User: The target is a type II toxin-antitoxin system death-on-curing family toxin from Alteromonas.

Target sequence: MEEVEGIRYLDVDDIIECNKKALAVTPLESFAILDRGKLESAQARPSRLRYYEQCEDVFYLAAAVFISINKAHAFENANKRTGFLASQIFLQINGYHFQPMIEDAIDIAVKVASGDEEHNNEFLLSSWFKAFSNLNEDYESSEQQGVRTLTVPK

Starting binder: LSDKPPSEWTPEDRREHERLMRRAMKGVRGNEKAQKIIMKALQTGDVEDVPEDLREVLYEIAKFL

Predicted starting complex, target first:
């Protein structure tokens, strides 16, 4: 985890752990990183979006996490699941508890993986994240309590 | 599930995907408690707390994500 100006970001190791967590549900699928360079580029996308486009919308940044990991296809297996896990952990380390419905998660993951209307997918995802997220009442600003709200698996 | 990525799906592939997804969800349809258990497992990777009768459903649903 890295923090920049009050927003917390997953690092590459955090995203790798998301892939391993996803594979725990499907133990017959093997773990492998196919392209570390694409993984590093996907990891950098949310902070670049904030820096260059001045986006401070946590839900839009979470959409960037989801889309960038999914499109990078850096892992052998579970790329969609990894994007889903990483985006919800991104929300969690920034103070939001995300509780989606299963059918919606599947439909949206397919839509993102289809590659159609990439910009509309960011708006769709950010709206979905916002509609199904609640602010954690114990969350405090990263400036004073940055580690306290972190629940990222290893 | 189709071996093709969703970006290569025909309309028939998409209808088949939707049919299979509805079949996988049938076992937990209308059961909000079961669906929350499955979603938690998908979000955490912790399968130890999933009742045995939901593990096959979890595995089938995970293939759609």
């Amino acid at each position: 985890m890295e923090e920049v100006e009050g927003i917390r970001y997953l690092d590459v190791d955090d995203i790798i752990e998301c892939n391993k967590k996803a594979l725990a549900v499907t133990p017959l699928e093997s773990f492998a990183i196919l392209d570390r360079g694409k993984l590093e580029s996907a990891q950098a996308r949310p902070s670049r979006l904030r820096y260059y486009e001045q986006c401070e919308d946590v839900f839009y940044l979470a959409a960037a996490v989801f889309i960038s990991i999914n499109k990078a296809h850096a892992f052998e297996n579970a790329n969609k699941r990894t994007g889903f896990l990483a985006s919800q952990i991104f929300l969690q380390i920034n103070g939001y508890h995300f509780q989606p419905m299963i059918e919606d998660a599947i439909d949206i993951a397919v839509k993102v993986a289809s590659g159609d209307e990439e910009h509309n997918n960011e708006f769709l995802l950010s709206s979905w994240f916002k509609a199904f997220s609640n602010l954690n009442e114990d969350y405090e600003s990263s400036e004073q309590q940055g580690v306290r709200t972190l629940t990222v698996p290893k | 599930l189709s071996d093709k990525p969703p970006s290569e799906w025909t309309p028939e592939d998409r209808r088949e995907h939707e049919r299979l997804m509805r079949r996988a969800m049938k076992g937990v349809r209308g059961n909000e408690k079961a669906q929350k258990i499955i979603m938690k497992a998908l979000q955490t990777g912790d399968v130890e707390d999933v009742p045995e009768d939901l593990r096959e459903v979890l595995y089938e649903i995970a293939k759609f994500l």

Reply: Every structure and binding outcome here comes from prediction, with nothing measured by experiment.

User: What does F64->Y do to the binder?

Reply: F64, in helix 3, rests against the target's I106. The mutation is predicted to be harmless but no help, so the starting design remains the template, the best design so far. Y64 gives up I106 and only grazes the target's K80. Small gains and losses elsewhere may cancel out.

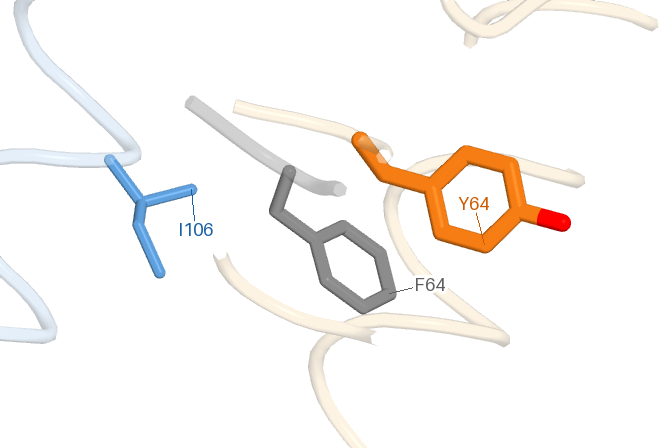
F64->Y beside the target's I106, with the old side chain in gray, the new one in orange and target residues in blue. Only one of the repeated predictions is pictured each time, with dashes for its possible hydrogen bonds; the text counts only contacts that most of the models share.

User: And Q35->E?

Reply: Q35, in helix 2, lies against the target's I102. The modelled interface improves, and this variant becomes the template. E35 keeps that contact and adds a hydrogen bond to the I102 backbone, while the binder's R29 forms a salt bridge with the target's E103. A carboxylate is a good acceptor for a backbone NH, which may help anchor helix 2.

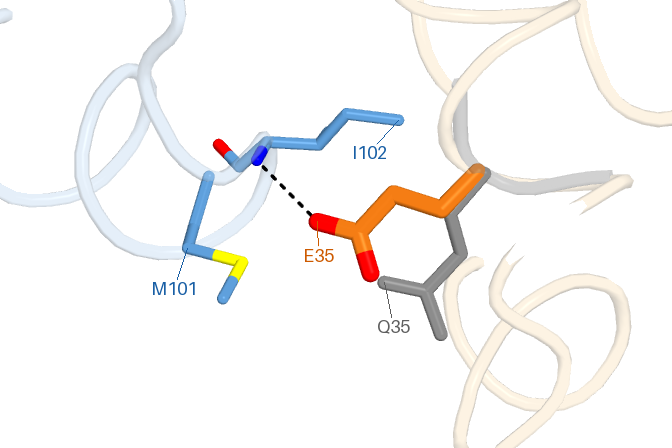
Q35->E with the target's M101 and I102.

User: What happens with E35->F?

Reply: E35 touches the target's I102 and bonds to its backbone. Phenylalanine is predicted to weaken binding, so E35 stays. The ring lies across the target's P100, M101 and I102, but cannot make the hydrogen bond. The binder also shifts, and its P6 and S7 lose contact with the target's S114. Extra nonpolar contact apparently does not make up for these losses.

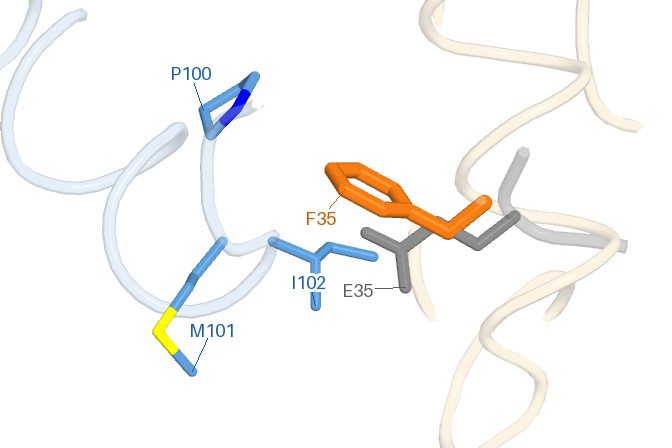
E35->F with the target's P100, M101 and I102.

User: How does M21->Q fare?

Reply: The binder's M21, in helix 1, sits against the target's E103 and I106. The modelled interface deteriorates, and the mutation is dropped. Q21 retains only I106. Glutamine is shorter and more polar than methionine, so it probably gives up packing without finding a polar partner in return.

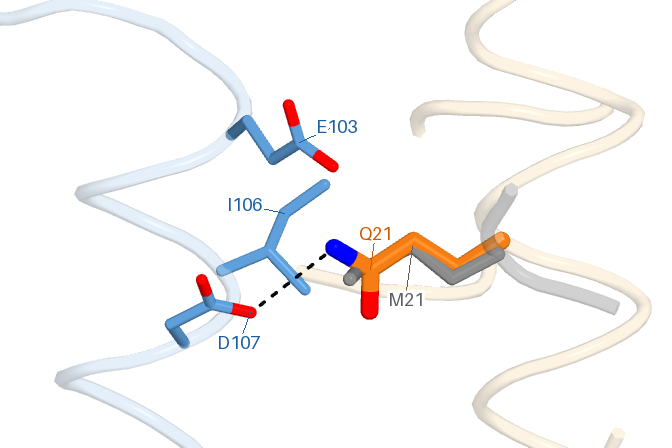
M21->Q with the target's E103, I106 and D107.

User: What about E35->D?

Reply: E35 provides packing and a backbone hydrogen bond at the target's I102. Shortening it is predicted to be harmless, with no clear gain, and the template keeps glutamate. D35 makes both contacts too, suggesting that the carboxylate matters more than the exact length of the side chain.

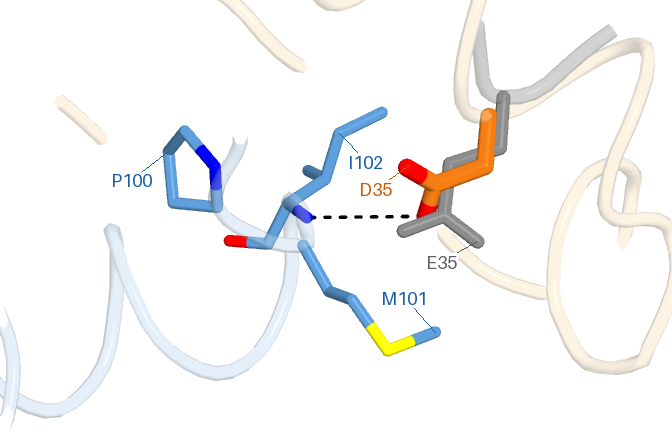
E35->D with the target's P100, M101 and I102.

User: What does M21->K do?

Reply: This replaces the methionine that touches the target's E103 and I106. It is predicted to strengthen binding and joins the template. The binder's K21 preserves both contacts and adds salt bridges to the target's E103 and D107. Lysine seems to suit this mixed surface because its hydrocarbon stem packs like methionine while its charged tip reaches the acids. One possible cost is that the binder's E18 now lies near the like-charged D107.

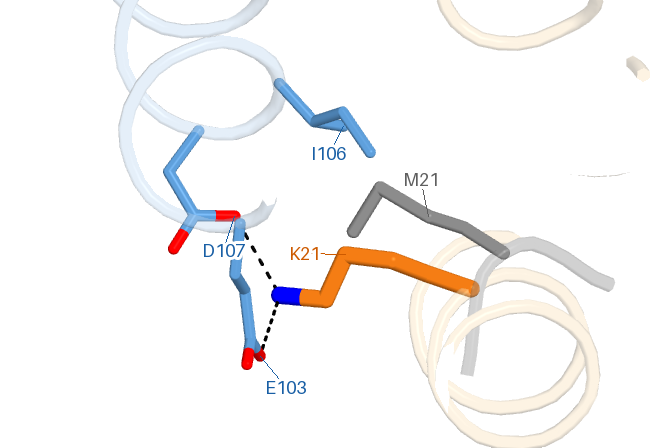
M21->K with the target's E103, I106 and D107.

User: Does D3->N change anything?

Reply: D3, in the binder's N-terminal loop, has no lasting contact with the target. The modelled interface is essentially unchanged, and so is the template. N3 finds no partner either, which probably explains why losing the charge matters little.

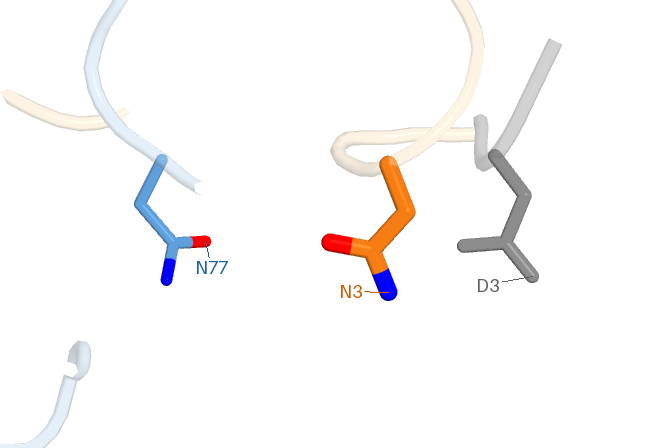
D3->N near the target's N77, with the old binder laid onto the new pose.

User: How about V57->K together with K63->R?

Reply: Both positions are in helix 3, and neither residue touches the target consistently. The pair is predicted to be helpful, and both mutations enter the template. The new side chains also stay clear of the target, though the binder's Q43 gains a hydrogen bond to the target's Q88. The contacts do not explain the result well. An indirect effect on the helix is possible, and neither mutation can be credited alone.

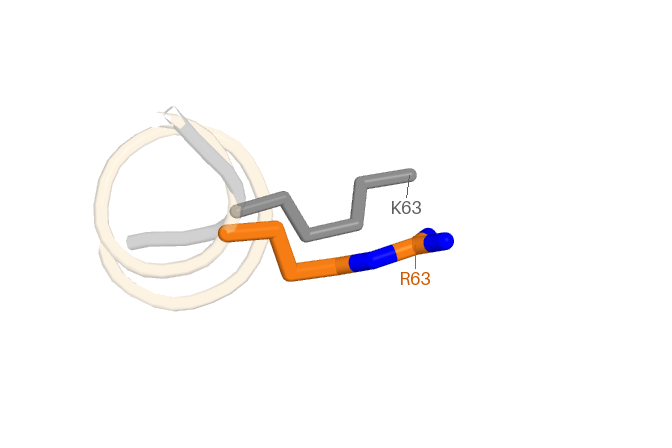
K63->R, with no target residue close enough to be drawn.

User: And T44->Y with L58->I?

Reply: T44, in helix 2, just brushes the target's K21, while L58, in helix 3, packs against the target's V25. The modelled interface deteriorates sharply, so neither mutation is kept. The binder adopts a different pose, with Y44 making no stable contact and I58 meeting the target's I106 instead. The added bulk at 44 or the altered branching at 58 could disturb the fit, but this variant cannot separate them.

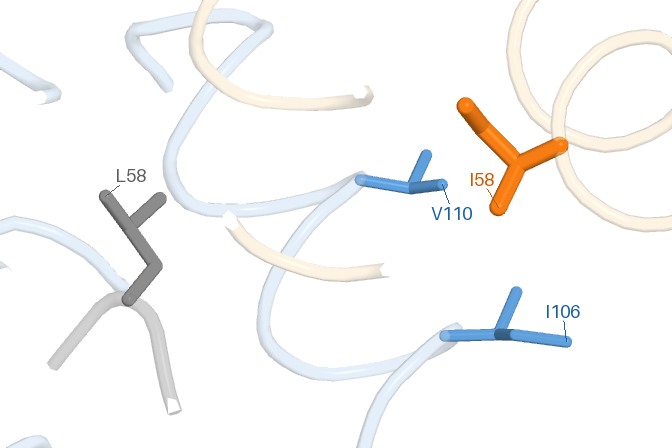
L58->I with the target's I106 and V110, with the old binder laid onto the new pose.

User: What comes of G45->Y with L65->W?

Reply: G45, in a loop, lightly touches the target's K21, A24 and V25. L65, at the binder's C-terminus, rests on the target's A105 and I106. Together the mutations are predicted to be very harmful, and the template stands. No reliable binding pose emerges, so there are no new contacts to interpret. Either large ring might crowd the interface, and losing glycine might strain the loop.

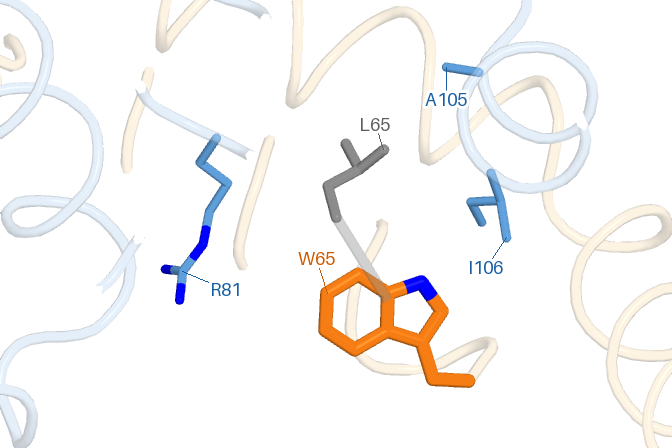
L65->W with the target's R81, A105 and I106, with the variant laid onto the earlier design's pose.

User: What does D3->N do now that the template carries K57 and R63?

Reply: D3 still lacks a regular partner on the target. The mutation is again predicted to be harmless without helping, and it is left out. N3 makes no lasting contact either, consistent with a position outside the interface.

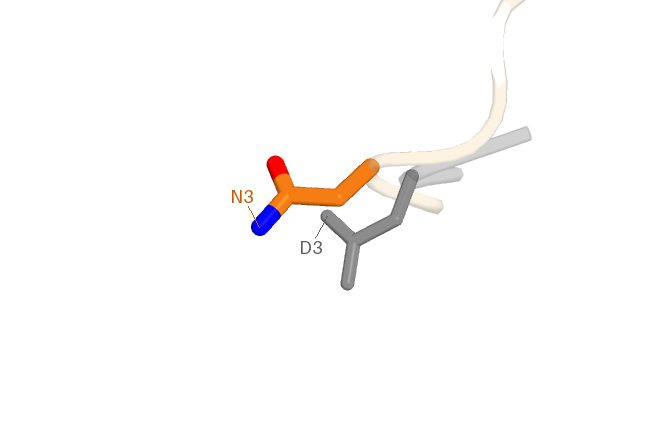
D3->N, with no target residue near enough to appear.

User: How does L42->F turn out?

Reply: L42, in helix 2, makes only glancing contact with the target's V25 and L85. Phenylalanine is predicted to weaken binding, so leucine stays. F42 does pack against V25, and the contacts alone do not account for the decline. The rigid ring may fit less comfortably between the helices.

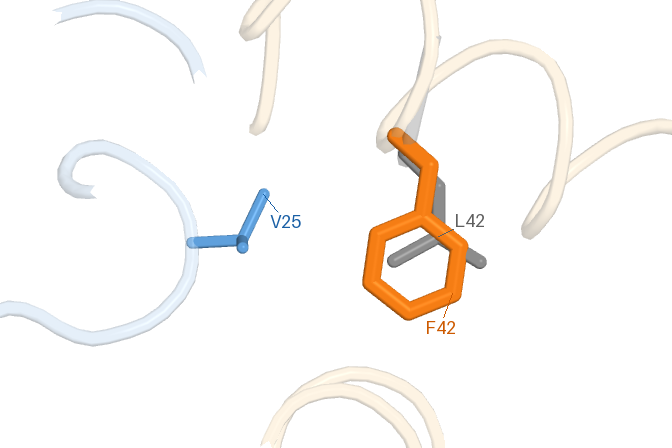
L42->F with the target's V25.

User: And E35->F on the present template?

Reply: Here E35 touches the target's M101 and I102 and bonds to the I102 backbone. The mutation is predicted to weaken binding greatly and is discarded. F35 keeps only the packing on I102, which the binder's L42 now also reaches. Losing the carboxylate and its hydrogen bond probably contributes, as before, this time with less surface covered by the ring.

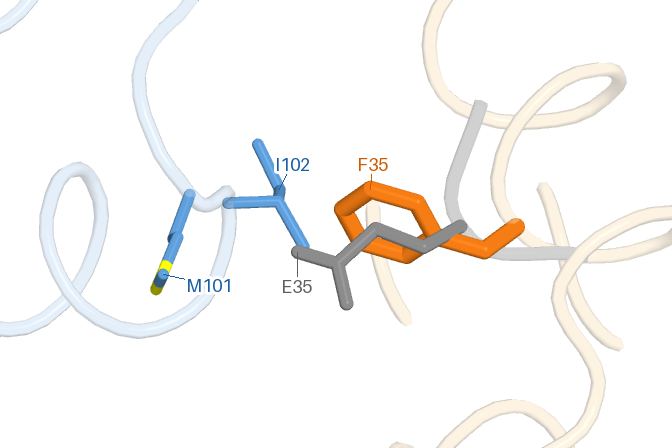
E35->F with the target's M101 and I102.

User: What about F64->L?

Reply: F64 leans on the target's I106. With leucine the modelled interface improves, and the variant becomes the template. L64 holds on to I106, while the binder's I61, L65 and P6 gain contacts with the target's I102, F84 and K80, respectively. A smaller nonpolar side chain may let helix 3 settle more closely, whereas tyrosine kept the bulk and lost the I106 contact.

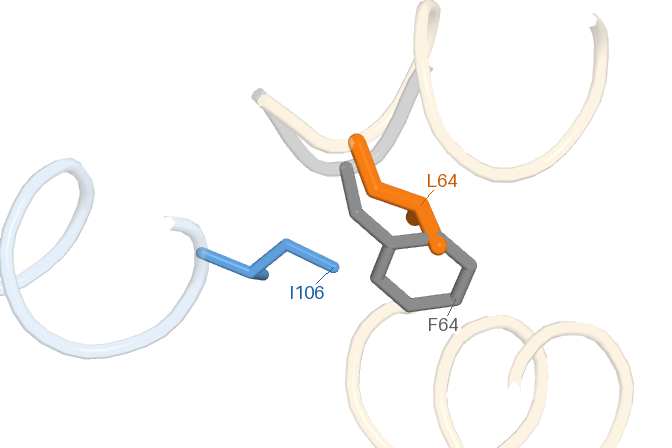
F64->L with the target's I106.

User: What is the effect of Y59->H?

Reply: Y59, in helix 3, skims the target's V25 and T26. Predicted binding stays about level, and the template keeps tyrosine. H59 forms a hydrogen bond to the V25 backbone. Such a bond may add little if it merely replaces bonds to water.

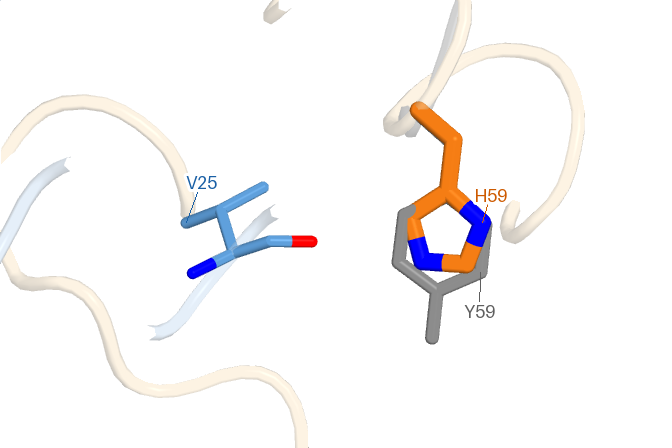
Y59->H with the target's V25.

User: And E35->Y?

Reply: E35 contacts the target's M101 and I102, including the hydrogen bond to the I102 backbone. Tyrosine is predicted to be harmful, so glutamate remains. Y35 still touches I102 and bonds to its backbone, but the binder's I38 and I61 lose I102, and its M39 loses the target's F84. The hydrogen bond alone therefore seems insufficient. A bulky ring here probably disturbs the neighbouring packing.

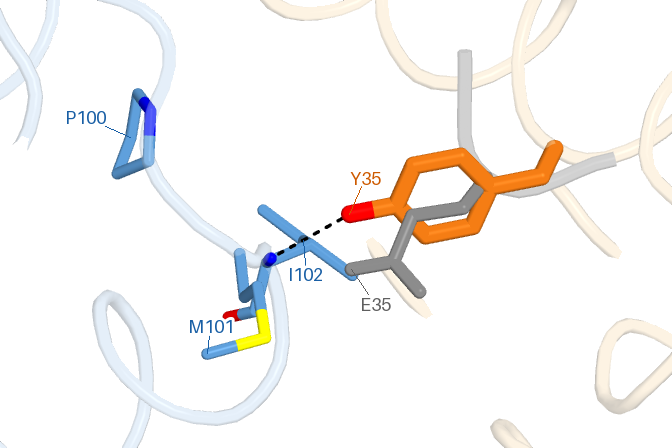
E35->Y with the target's P100, M101 and I102.

User: Which design is best overall?

Reply: It is the one carrying M21->K, Q35->E, V57->K, K63->R and F64->L. Its modelled interface is predicted with confidence and improves greatly on the starting one.

Final binder: LSDKPPSEWTPEDRREHERLKRRAMKGVRGNEKAEKIIMKALQTGDVEDVPEDLREKLYEIARLL

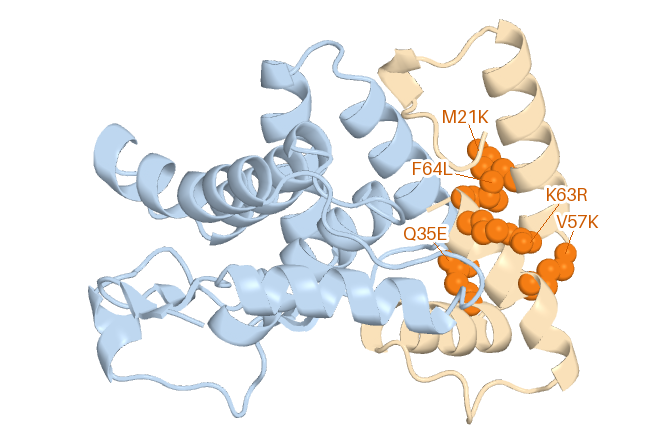
The whole final complex, with the target in pale blue, the binder in pale orange and side chains that differ from the start as orange spheres.

User: What does this target want from a binder?

Reply: The predictions favor a nonpolar core with well-placed polar contacts around it. The binder's M25, I38, M39 and I61 gather around the target's I102, while L64 and L65 cover I106, with leucine preferred over a ring at 64. The binder's V47, L58 and A62 meet the target's V25, and its P6 and W9 rest on V110.

Around that core, the predictions favor lysine at binder position 21, reaching the target's E103 and D107, with R29 also pairing with E103. Position 35 does best with glutamate or aspartate against the I102 backbone. The binder's Q43 bonds to the target's Q88 and F98 backbone, and its A62 backbone bonds to R81. Binder K57 and R63 are favored as a pair, for unclear reasons, while positions 3 and 59 tolerate the mutations tried.

The predictions argue against aromatic rings at binder position 35, phenylalanine at 42 and glutamine at 21. They also strongly disfavor T44->Y with L58->I and G45->Y with L65->W, although the blame within each pair is unresolved.